# Fitting a minibinder to a Pyrococcus YkgJ family protein

One leucine on a strand of the target offers a binder two things at once: a hydrophobic side chain to lean against and a backbone to hydrogen-bond with. It belongs to a YkgJ family cysteine cluster protein from Pyrococcus, paired here with a 65-residue minibinder. All structures and outcomes below are computed predictions, untested by experiment.

Target sequence: MERLLAKINLKTGELDVIDEDFRFKCIDNCGKCCIENDVPLRDEDIERIKELGYDEDYFVDFTKMVYRGSNFLGYTIKKRPFDDACVFLDPETKMCRIYENRPLACRIYPFKLVKHGDELEIYVRDVDCPGINHPEGVPV

Starting binder: RRKRKVLIVTEDEEELPGIRFRVLSSDSSSSYFYGATRVEDDDGNEYYAAPFFEDGEIRILLLKP

The predicted pose of the binder on its target:
Amino acid sequence: MERLLAKINLKTGELDVIDEDFRFKCIDNCGKCCIENDVPLRDEDIERIKELGYDEDYFVDFTKMVYRGSNFLGYTIKKRPFDDACVFLDPETKMCRIYENRPLACRIYPFKLVKHGDELEIYVRDVDCPGINHPEGVPV
Amino acid sequence: RRKRKVLIVTEDEEELPGIRFRVLSSDSSSSYFYGATRVEDDDGNEYYAAPFFEDGEIRILLLKP
């Protein structure tokens, strides 16, 4: 079950912490999300990665589209056939080769915002991410 | 300490400390990969707002539609 972490009032910029025990630390040599997720790429993500020197044919899977309902969200990042992992995941170190320039979806993961009246709520998704409640993590 | 100020930034990492937003009526039944919702500033400009963790804190990222 996804967990409520905090509430935000964007008119005041105030964040009200709900789950005071929550801790998070991204484990950048984990690689689980790079294998398990179908990462949609925005045009801006594609352009940013191309500026690093990569060709679109290397990292964009033009055969796999992601939708939310009827809304097209983008093509997905390519995965390697031999390990089914994102092309940017180093298979030995399990580090993302473009970590500082990750697609938006990777930067947001594993969190989400949900509308609740005039406030926004931050949830952590119910996913297998070792950064969730990591003992060395930081609180909300 | 149950409350703090949340940092709101654009994709260009420009901080927007004085801008106010209201939540639009269409909920983000956003895909799990974005986890974003729609907001509107005082000038009527619309954005998607998404949470992300950086520099030891959760921040709000504003994206143009």
């Amino acid at each position: 079950m996804e967990r409520l972490l905090a509430k935000i009032n964007l008119k005041t910029g105030e964040l009200d912490v709900i789950d005071e025990d929550f801790r998070f630390k991204c484990i950048d040599n984990c690689g689980k999300c790079c294998i398990e997720n179908d990462v949609p790429l925005r045009d801006e993500d594609i352009e940013r990665i191309k500026e690093l020197g990569y060709d679109e044919d290397y990292f964009v899977d033009f055969t796999k589209m992601v939708y939310r309902g009827s809304n097209f969200l983008g093509y997905t990042i390519k995965k390697r056939p031999f390990d089914d992992a994102c092309v940017f995941l180093d298979p030995e170190t399990k580090m993302c080769r473009i970590y500082e320039n990750r697609p938006l979806a990777c930067r947001i993961y594993p969190f989400k915002l949900v509308k609740h009246g005039d406030e926004l709520e931050i949830y952590v998704r119910d996913v297998d991410c070792p950064g969730i409640n990591h003992p060395e993590g930081v609180p909300v | 300490r149950r409350k703090r100020k949340v940092l709101i930034v654009t994709e260009d990492e420009e901080e927007l400390p004085g801008i106010r937003f209201r939540v639009l009526s269409s909920d983000s039944s956003s895909s799990y990969f974005y986890g974003a919702t729609r907001v509107e500033d005082d000038d009527g400009n619309e954005y998607y707002a998404a949470p992300f963790f950086e520099d030891g804190e959760i921040r709000i990222l504003l994206l143009k539609p």

That leucine is Leu113. Binder Gly35 bonds to its backbone, while Pro51 and Ile60 rest against it. Elsewhere, the binder's first strand pairs with target Leu15 and Val17. Each candidate carries substitutions made in the parent sequence, the best binder so far.

## D27N+A50G+L61D

What does D27N+A50G+L61D do? The candidate is predicted to bind worse and is dropped. In the parent sequence, Ala50 meets target Ile108, while Asp27 grazes target Lys115 and Leu61 grazes target Leu104 and Arg107. The candidate cannot be placed reliably, though glycine and aspartate, both poor strand formers, may unsettle the binder's sheet.

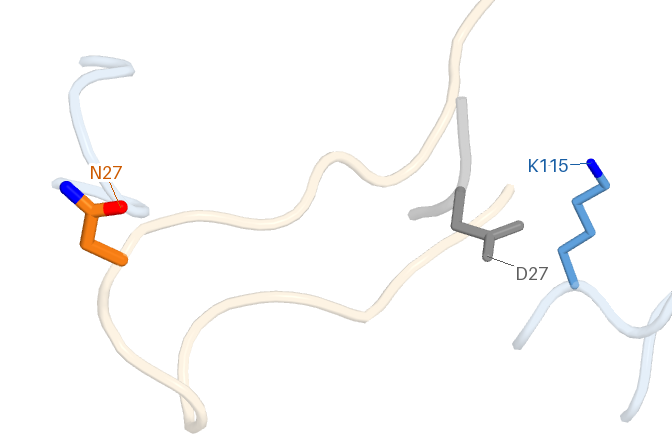
D27N near target Lys115, overlaid on the parent pose, with the old side chain gray, the new orange and target residues blue. Here and below, any dashes link polar atoms that lie close in one sampled model; only those that persist from model to model count as bonds in the text.

## F21H+S29A+E54F

How does F21H+S29A+E54F fare? Predicted binding is worse, so the parent sequence stays. Its Phe21 lies against target Leu10, Ser29 brushes Arg68, and Glu54 forms a salt bridge with Arg107. No dependable pose emerges, but histidine's polarity or the loss of glutamate's charge could be responsible.

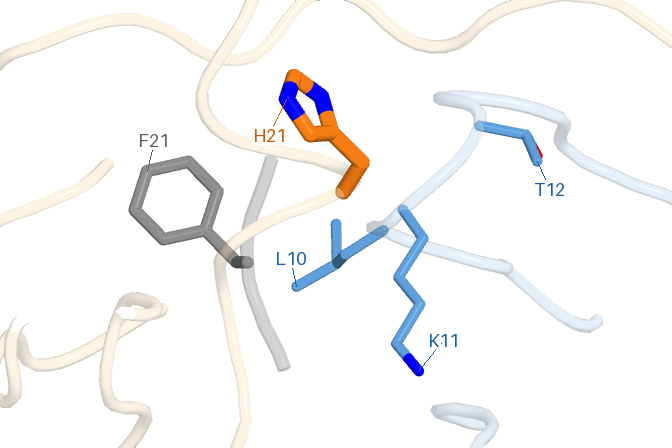
F21H overlaid on the parent pose, beside target Leu10, Lys11 and Thr12.

## I8L+F33Y+P51L

What would you expect of I8L+F33Y+P51L? It is predicted to bind far worse and is discarded. Binder Ile8 hardly reaches the target, but Phe33 contacts target Pro40 and Ala105, and Pro51 nestles among target Ile108, Phe111, Lys112 and Leu113. Leucine may crowd that cluster, although the new pose is too uncertain to tell.

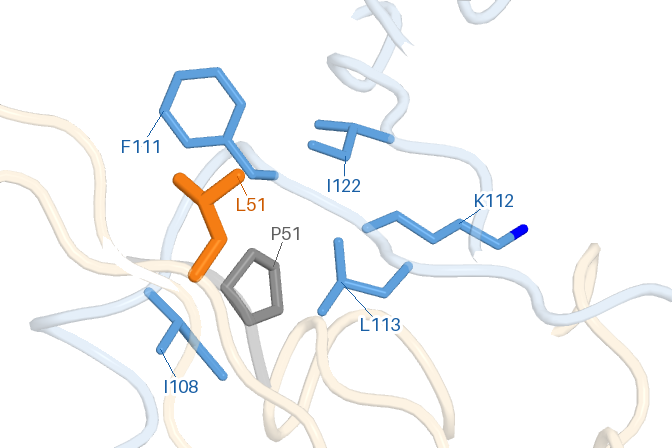
P51L among target Ile108, Phe111, Lys112 and Leu113.

## V6A+Y34R+F53Y

And V6A+Y34R+F53Y? This candidate is predicted to bind worse and is set aside. Binder Val6 originally covers target Ile8, Gly13 and Leu15; Tyr34 meets target Arg42 and Leu104; Phe53 meets target Phe24 and Val138. Lacking a trustworthy pose, we can only suspect lost hydrophobic packing or repulsion between arginines.

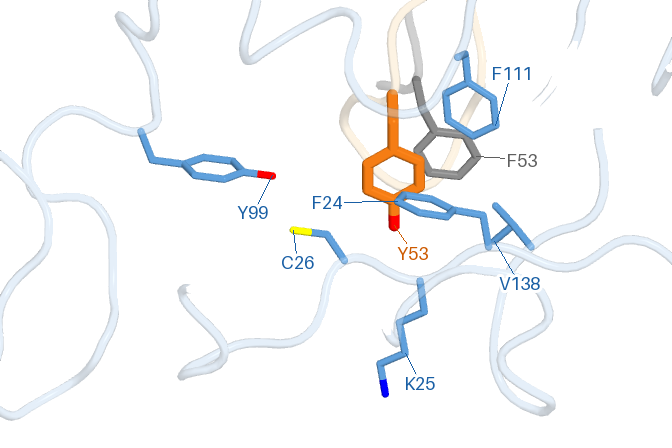
F53Y beside target Phe24, Cys26 and Val138.

## E11K+F33W+P51E

Where does E11K+F33W+P51E lead? To far worse predicted binding, leaving the parent sequence in place. Lysine reverses the charge that pairs binder Glu11 with target Arg42, tryptophan enlarges the ring beside target Pro40, and glutamate brings charge to Pro51's largely hydrophobic surroundings. Any could hurt, and the pose is unresolved.

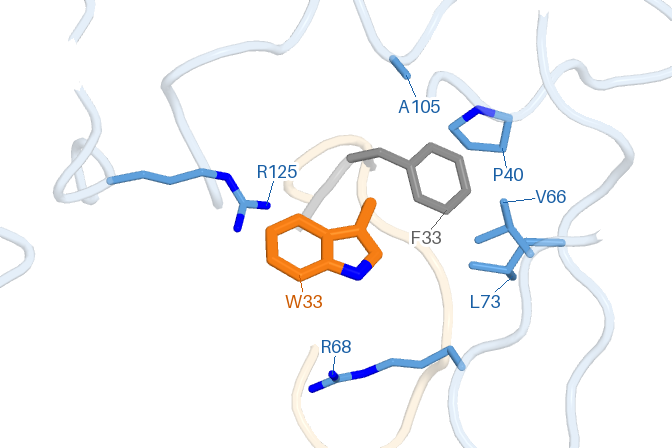
F33W overlaid on the parent pose, near target Pro40, Leu73 and Ala105.

## Y34N+A50I+P51A

What comes of Y34N+A50I+P51A? It is predicted to bind worse and is not kept. The binder gives up the ring that lies against target Arg42 and Leu104, and reshapes both neighbouring strand residues facing target Ile108. With no reliable placement, these effects cannot be separated.

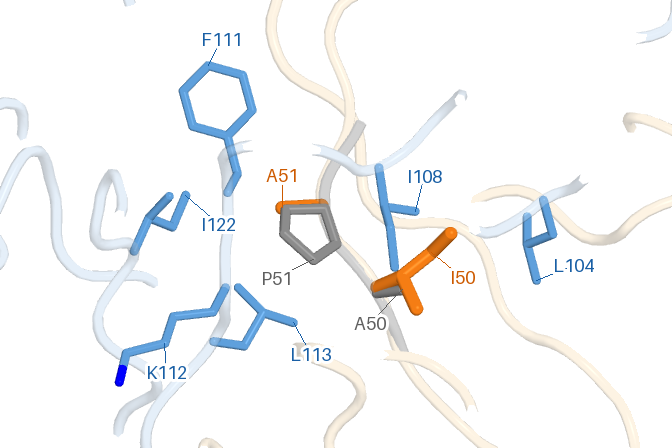
P51A+A50I beside target Leu104, Ile108 and Leu113.

## G35S+F53K+I60M

How about G35S+F53K+I60M? Binding is predicted to be far worse, and the parent sequence stands. Serine may restrict the binder loop that bonds to target Leu113, lysine replaces the ring against target Phe24 and Val138, and flexible methionine replaces branched Ile60 against target Ile8 and Leu113. The new contacts are uncertain.

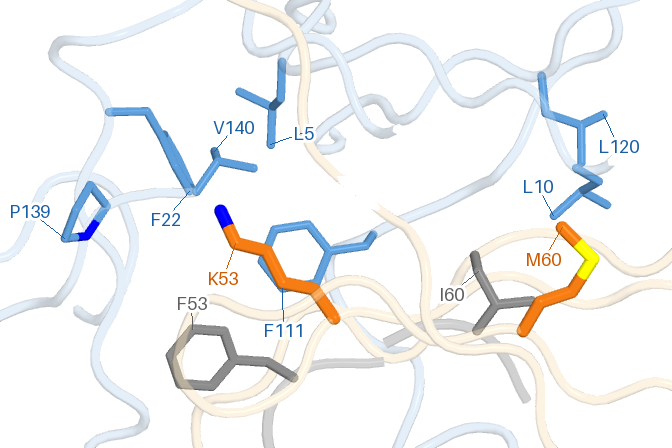
F53K+I60M overlaid on the parent pose, near target Leu10, Phe22 and Phe111.

## K5Y+F21I+P51M

Which way does K5Y+F21I+P51M go? The candidate is predicted to bind worse and is dropped. Binder Lys5 only skims target Gly13, so the likelier causes are losing Phe21's ring at target Leu10 or lengthening residue 51 beside target Phe111. There is no firm pose to check this against.

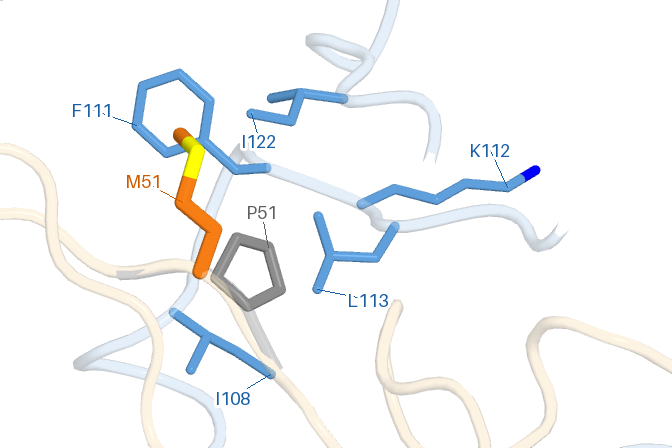
P51M among target Ile108, Phe111, Leu113 and Ile122.

## S28P+Y32L+P51A

What happens with S28P+Y32L+P51A? It is predicted to bind better and becomes the parent sequence. Neither new loop residue holds a steady contact, and binder Tyr32's backbone bond to target Arg125 disappears. Ala51 trades proline's contacts for target Ile122. Elsewhere, binder Glu11 gains a salt bridge to target Arg48, Thr37 reaches Leu113 and Phe52 reaches Ile108.

Perhaps the smaller alanine lets the sheet settle differently while Pro28 stiffens its loop. P51A also appears in a losing candidate, however, so it cannot simply take the credit.

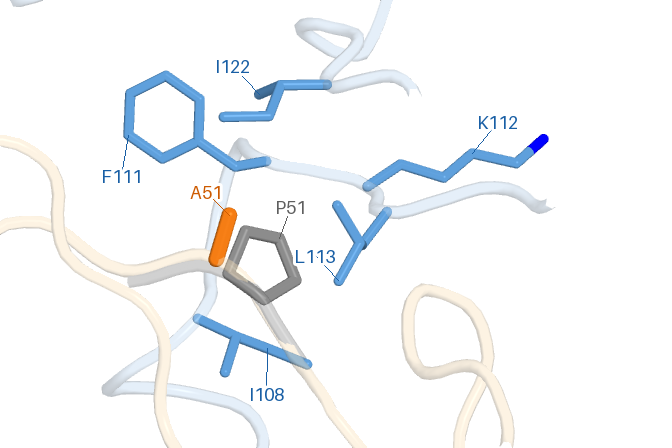
P51A among target Ile108, Phe111, Leu113 and Ile122.

## R2V+E11D+F52M

How does R2V+E11D+F52M compare? Its predicted binding is far worse, so it is discarded. Binder Arg2 hydrogen-bonds with target Val17, Glu20 and Val140, whereas Val2 makes only glancing contact. The shorter Asp11 pairs with target Arg107 instead of Arg42 and Arg48, suggesting that reach matters as well as charge. Met52 keeps target Ile108 but loses Arg107.

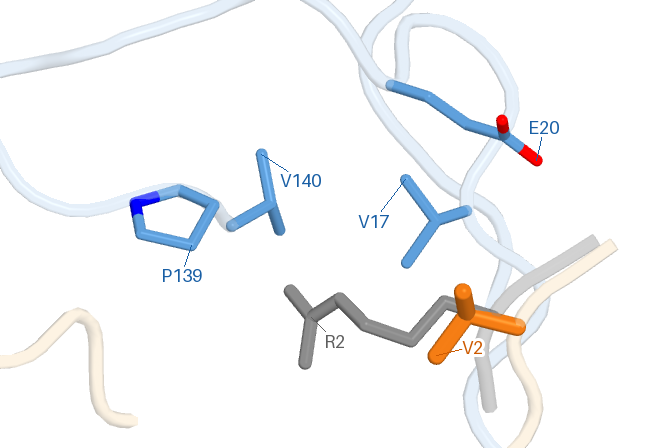
R2V beside target Val17, Glu20 and Val140.

## R1K+K3L+A50L

Does R1K+K3L+A50L help or hurt? It is predicted to bind far worse and is left behind. Binder Lys1 gains a salt bridge to target Asp16 and Leu50 adds target Leu104, but Leu3 loses target Glu14. Binder Arg2 also loses its packing with target Val17 and its bond to Glu20, and Thr37 leaves Leu113. These losses may outweigh the gains, though they do not clearly explain so large a drop.

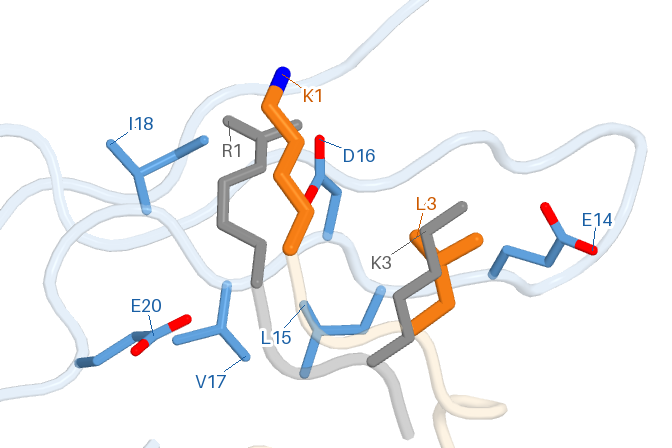
K3L+R1K along target Glu14, Asp16 and Glu20.

## F33Y+G35N+A51P

What follows from F33Y+G35N+A51P? Predicted binding is worse, and the parent sequence is unchanged. Binder Tyr33 adds hydrogen bonds to the backbones of target Arg42 and Leu73, while Asn35 meets target Lys112 but lacks the Leu113 backbone bond. Pro51 recovers its old contacts as the binder's Thr37, Phe52 and Phe53 lose target Leu113, Ile108 and Cys26 respectively, perhaps undoing the earlier fit.

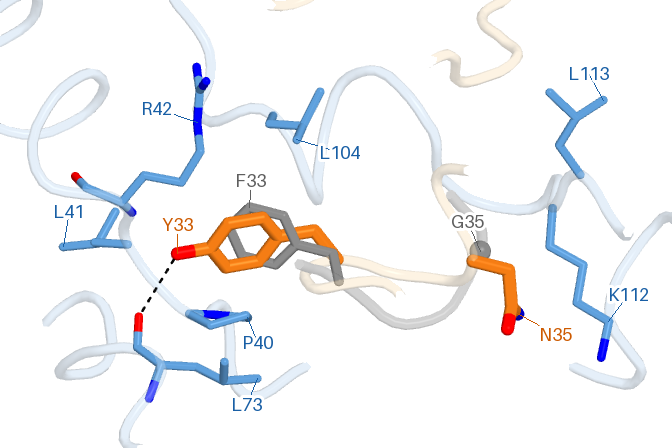
F33Y+G35N near target Arg42, Leu73, Lys112 and Leu113.

## R1G+G35N+T37A

And what of R1G+G35N+T37A? This candidate is predicted to bind better, and all three substitutions carry forward. Where binder Arg1 scarcely touched, Gly1 bonds through its backbone to target Asp16 and Val17. Asn35 now meets target Lys112 while keeping the Leu113 backbone bond. Ala37 retains target Leu120 but loses Leu113, and binder Ser26 gains target Val114. Added backbone pairing may help, and asparagine's fit seems to depend on its neighbours.

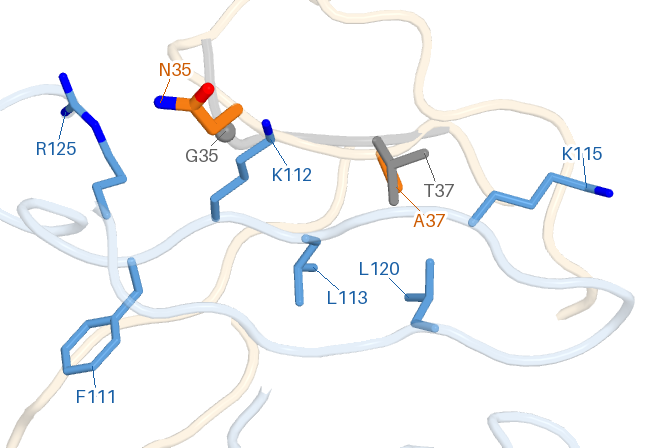
G35N+T37A beside target Lys112, Leu113 and Leu120.

## F33N+N35F+V39A

What is your guess for F33N+N35F+V39A? It is predicted to bind far worse and is dropped. In the parent sequence, Phe33 lies against target Arg42 and Leu104, Asn35 holds Leu113's backbone, and Val39 touches Leu10. The candidate has no credible pose; trimming two hydrophobic side chains while adding bulk at 35 may spoil the fit.

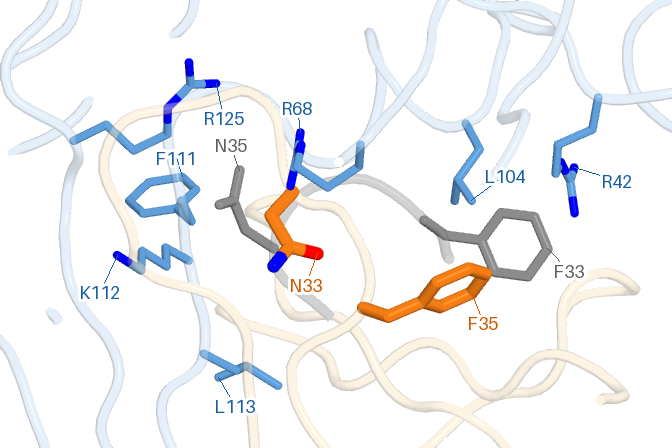
N35F+F33N overlaid on the parent pose, near target Arg42, Leu104 and Leu113.

## R4K+F53M+L61Y

How does R4K+F53M+L61Y turn out? Binding is predicted to be far worse, so the parent sequence remains. Binder Lys4 preserves arginine's contacts, Met53 exchanges target Cys26 for Phe111, and Tyr61 adds target Leu104 and a hydrogen bond to Arg107. Some contacts vanish elsewhere, including binder Val39 with target Leu10, but the contacts leave the size of the decline unexplained.

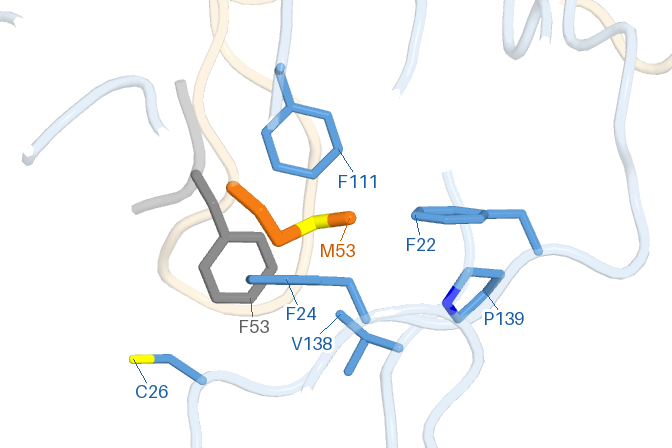
F53M among target Phe24, Cys26, Phe111 and Val138.

## K5P+F33Y+Y34K

What does K5P+F33Y+Y34K bring? Better predicted binding, making it the parent sequence. Binder Pro5 loses lysine's bond to target Thr12, Tyr33 keeps the ring against target Arg42 and Leu104, and Lys34 gives up target Leu73 and merely grazes Ile108. The gains lie elsewhere, in hydrogen bonds from binder Arg20 to target Lys11 and from Ser29 to Arg68. The loops may sit more favorably, even though binder Glu54 now nears the like-charged target Glu100.

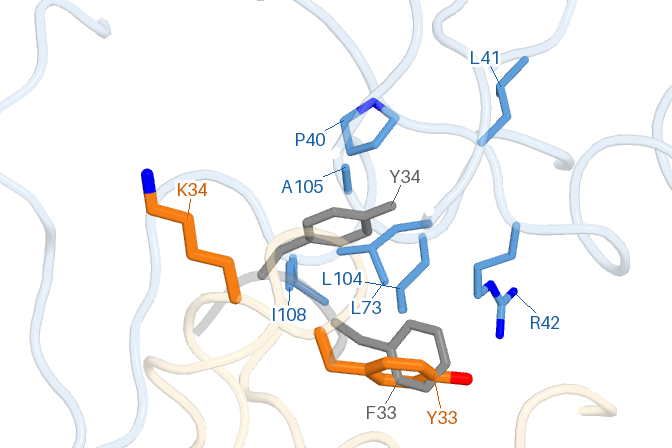
Y34K+F33Y near target Arg42, Leu73, Leu104 and Ile108.

## V6A+S30Y+F53Y

Where does V6A+S30Y+F53Y land? It is predicted to bind worse and is not adopted. Binder Ala6 keeps its backbone bond to target Gly13 but loses valine's packing with Ile8, Gly13 and Leu15. Tyr30 stays marginal near target Arg68, and Tyr53 adds target Lys25. The lost packing is a plausible cause, but V6A and F53Y only ever appear together.

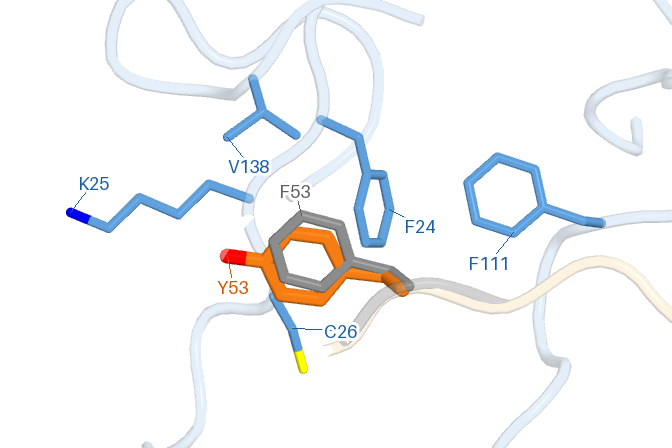
F53Y beside target Phe24, Lys25, Cys26 and Val138.

## What does this target want?

The best design is the K5P+F33Y+Y34K candidate, predicted to bind far better than the start, with a confidently modelled interface. Altogether it carries R1G+K5P+S28P+Y32L+F33Y+Y34K+G35N+T37A+P51A.

Final binder: GRKRPVLIVTEDEEELPGIRFRVLSSDPSSSLYKNAARVEDDDGNEYYAAAFFEDGEIRILLLKP

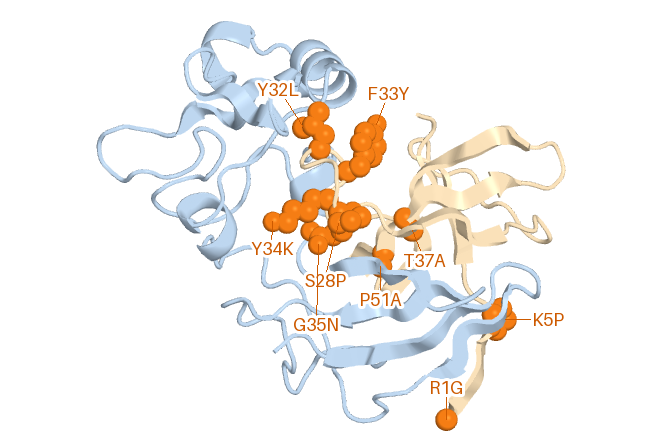
The whole final complex, with the target pale blue, the binder pale orange and side chains that differ from the start as orange spheres.

No substitution is tested alone, so these preferences are inferences. The predictions favor backbone pairing in two places: binder Gly1, Arg2, Arg4 and Val6 along target Val17, Leu15 and Gly13, and glycine or asparagine at binder position 35 against target Leu113.

They also favor hydrophobic side chains sized to their sites. The binder's small alanines at 37, 50 and 51 face target Leu120, Ile108 and Leu113, while branched Val6 and Ile60 cover target Ile8. Binder rings sit at 21 against target Leu10, at 33 against Arg42 and Leu104, at 52 against Ile108, and at 53 against Phe24 and Val138. Binder glutamates supply complementary charge, 11 for target Arg42 and Arg48, and 54 for Arg107.

The predictions disfavor candidates that put bulky side chains at binder positions 35, 50 or 51, shrink Val6, replace either glutamate, or exchange the phenylalanines at 21, 52 or 53. A new local contact often accompanies worse predicted binding, so judge each substitution by what happens across the whole interface.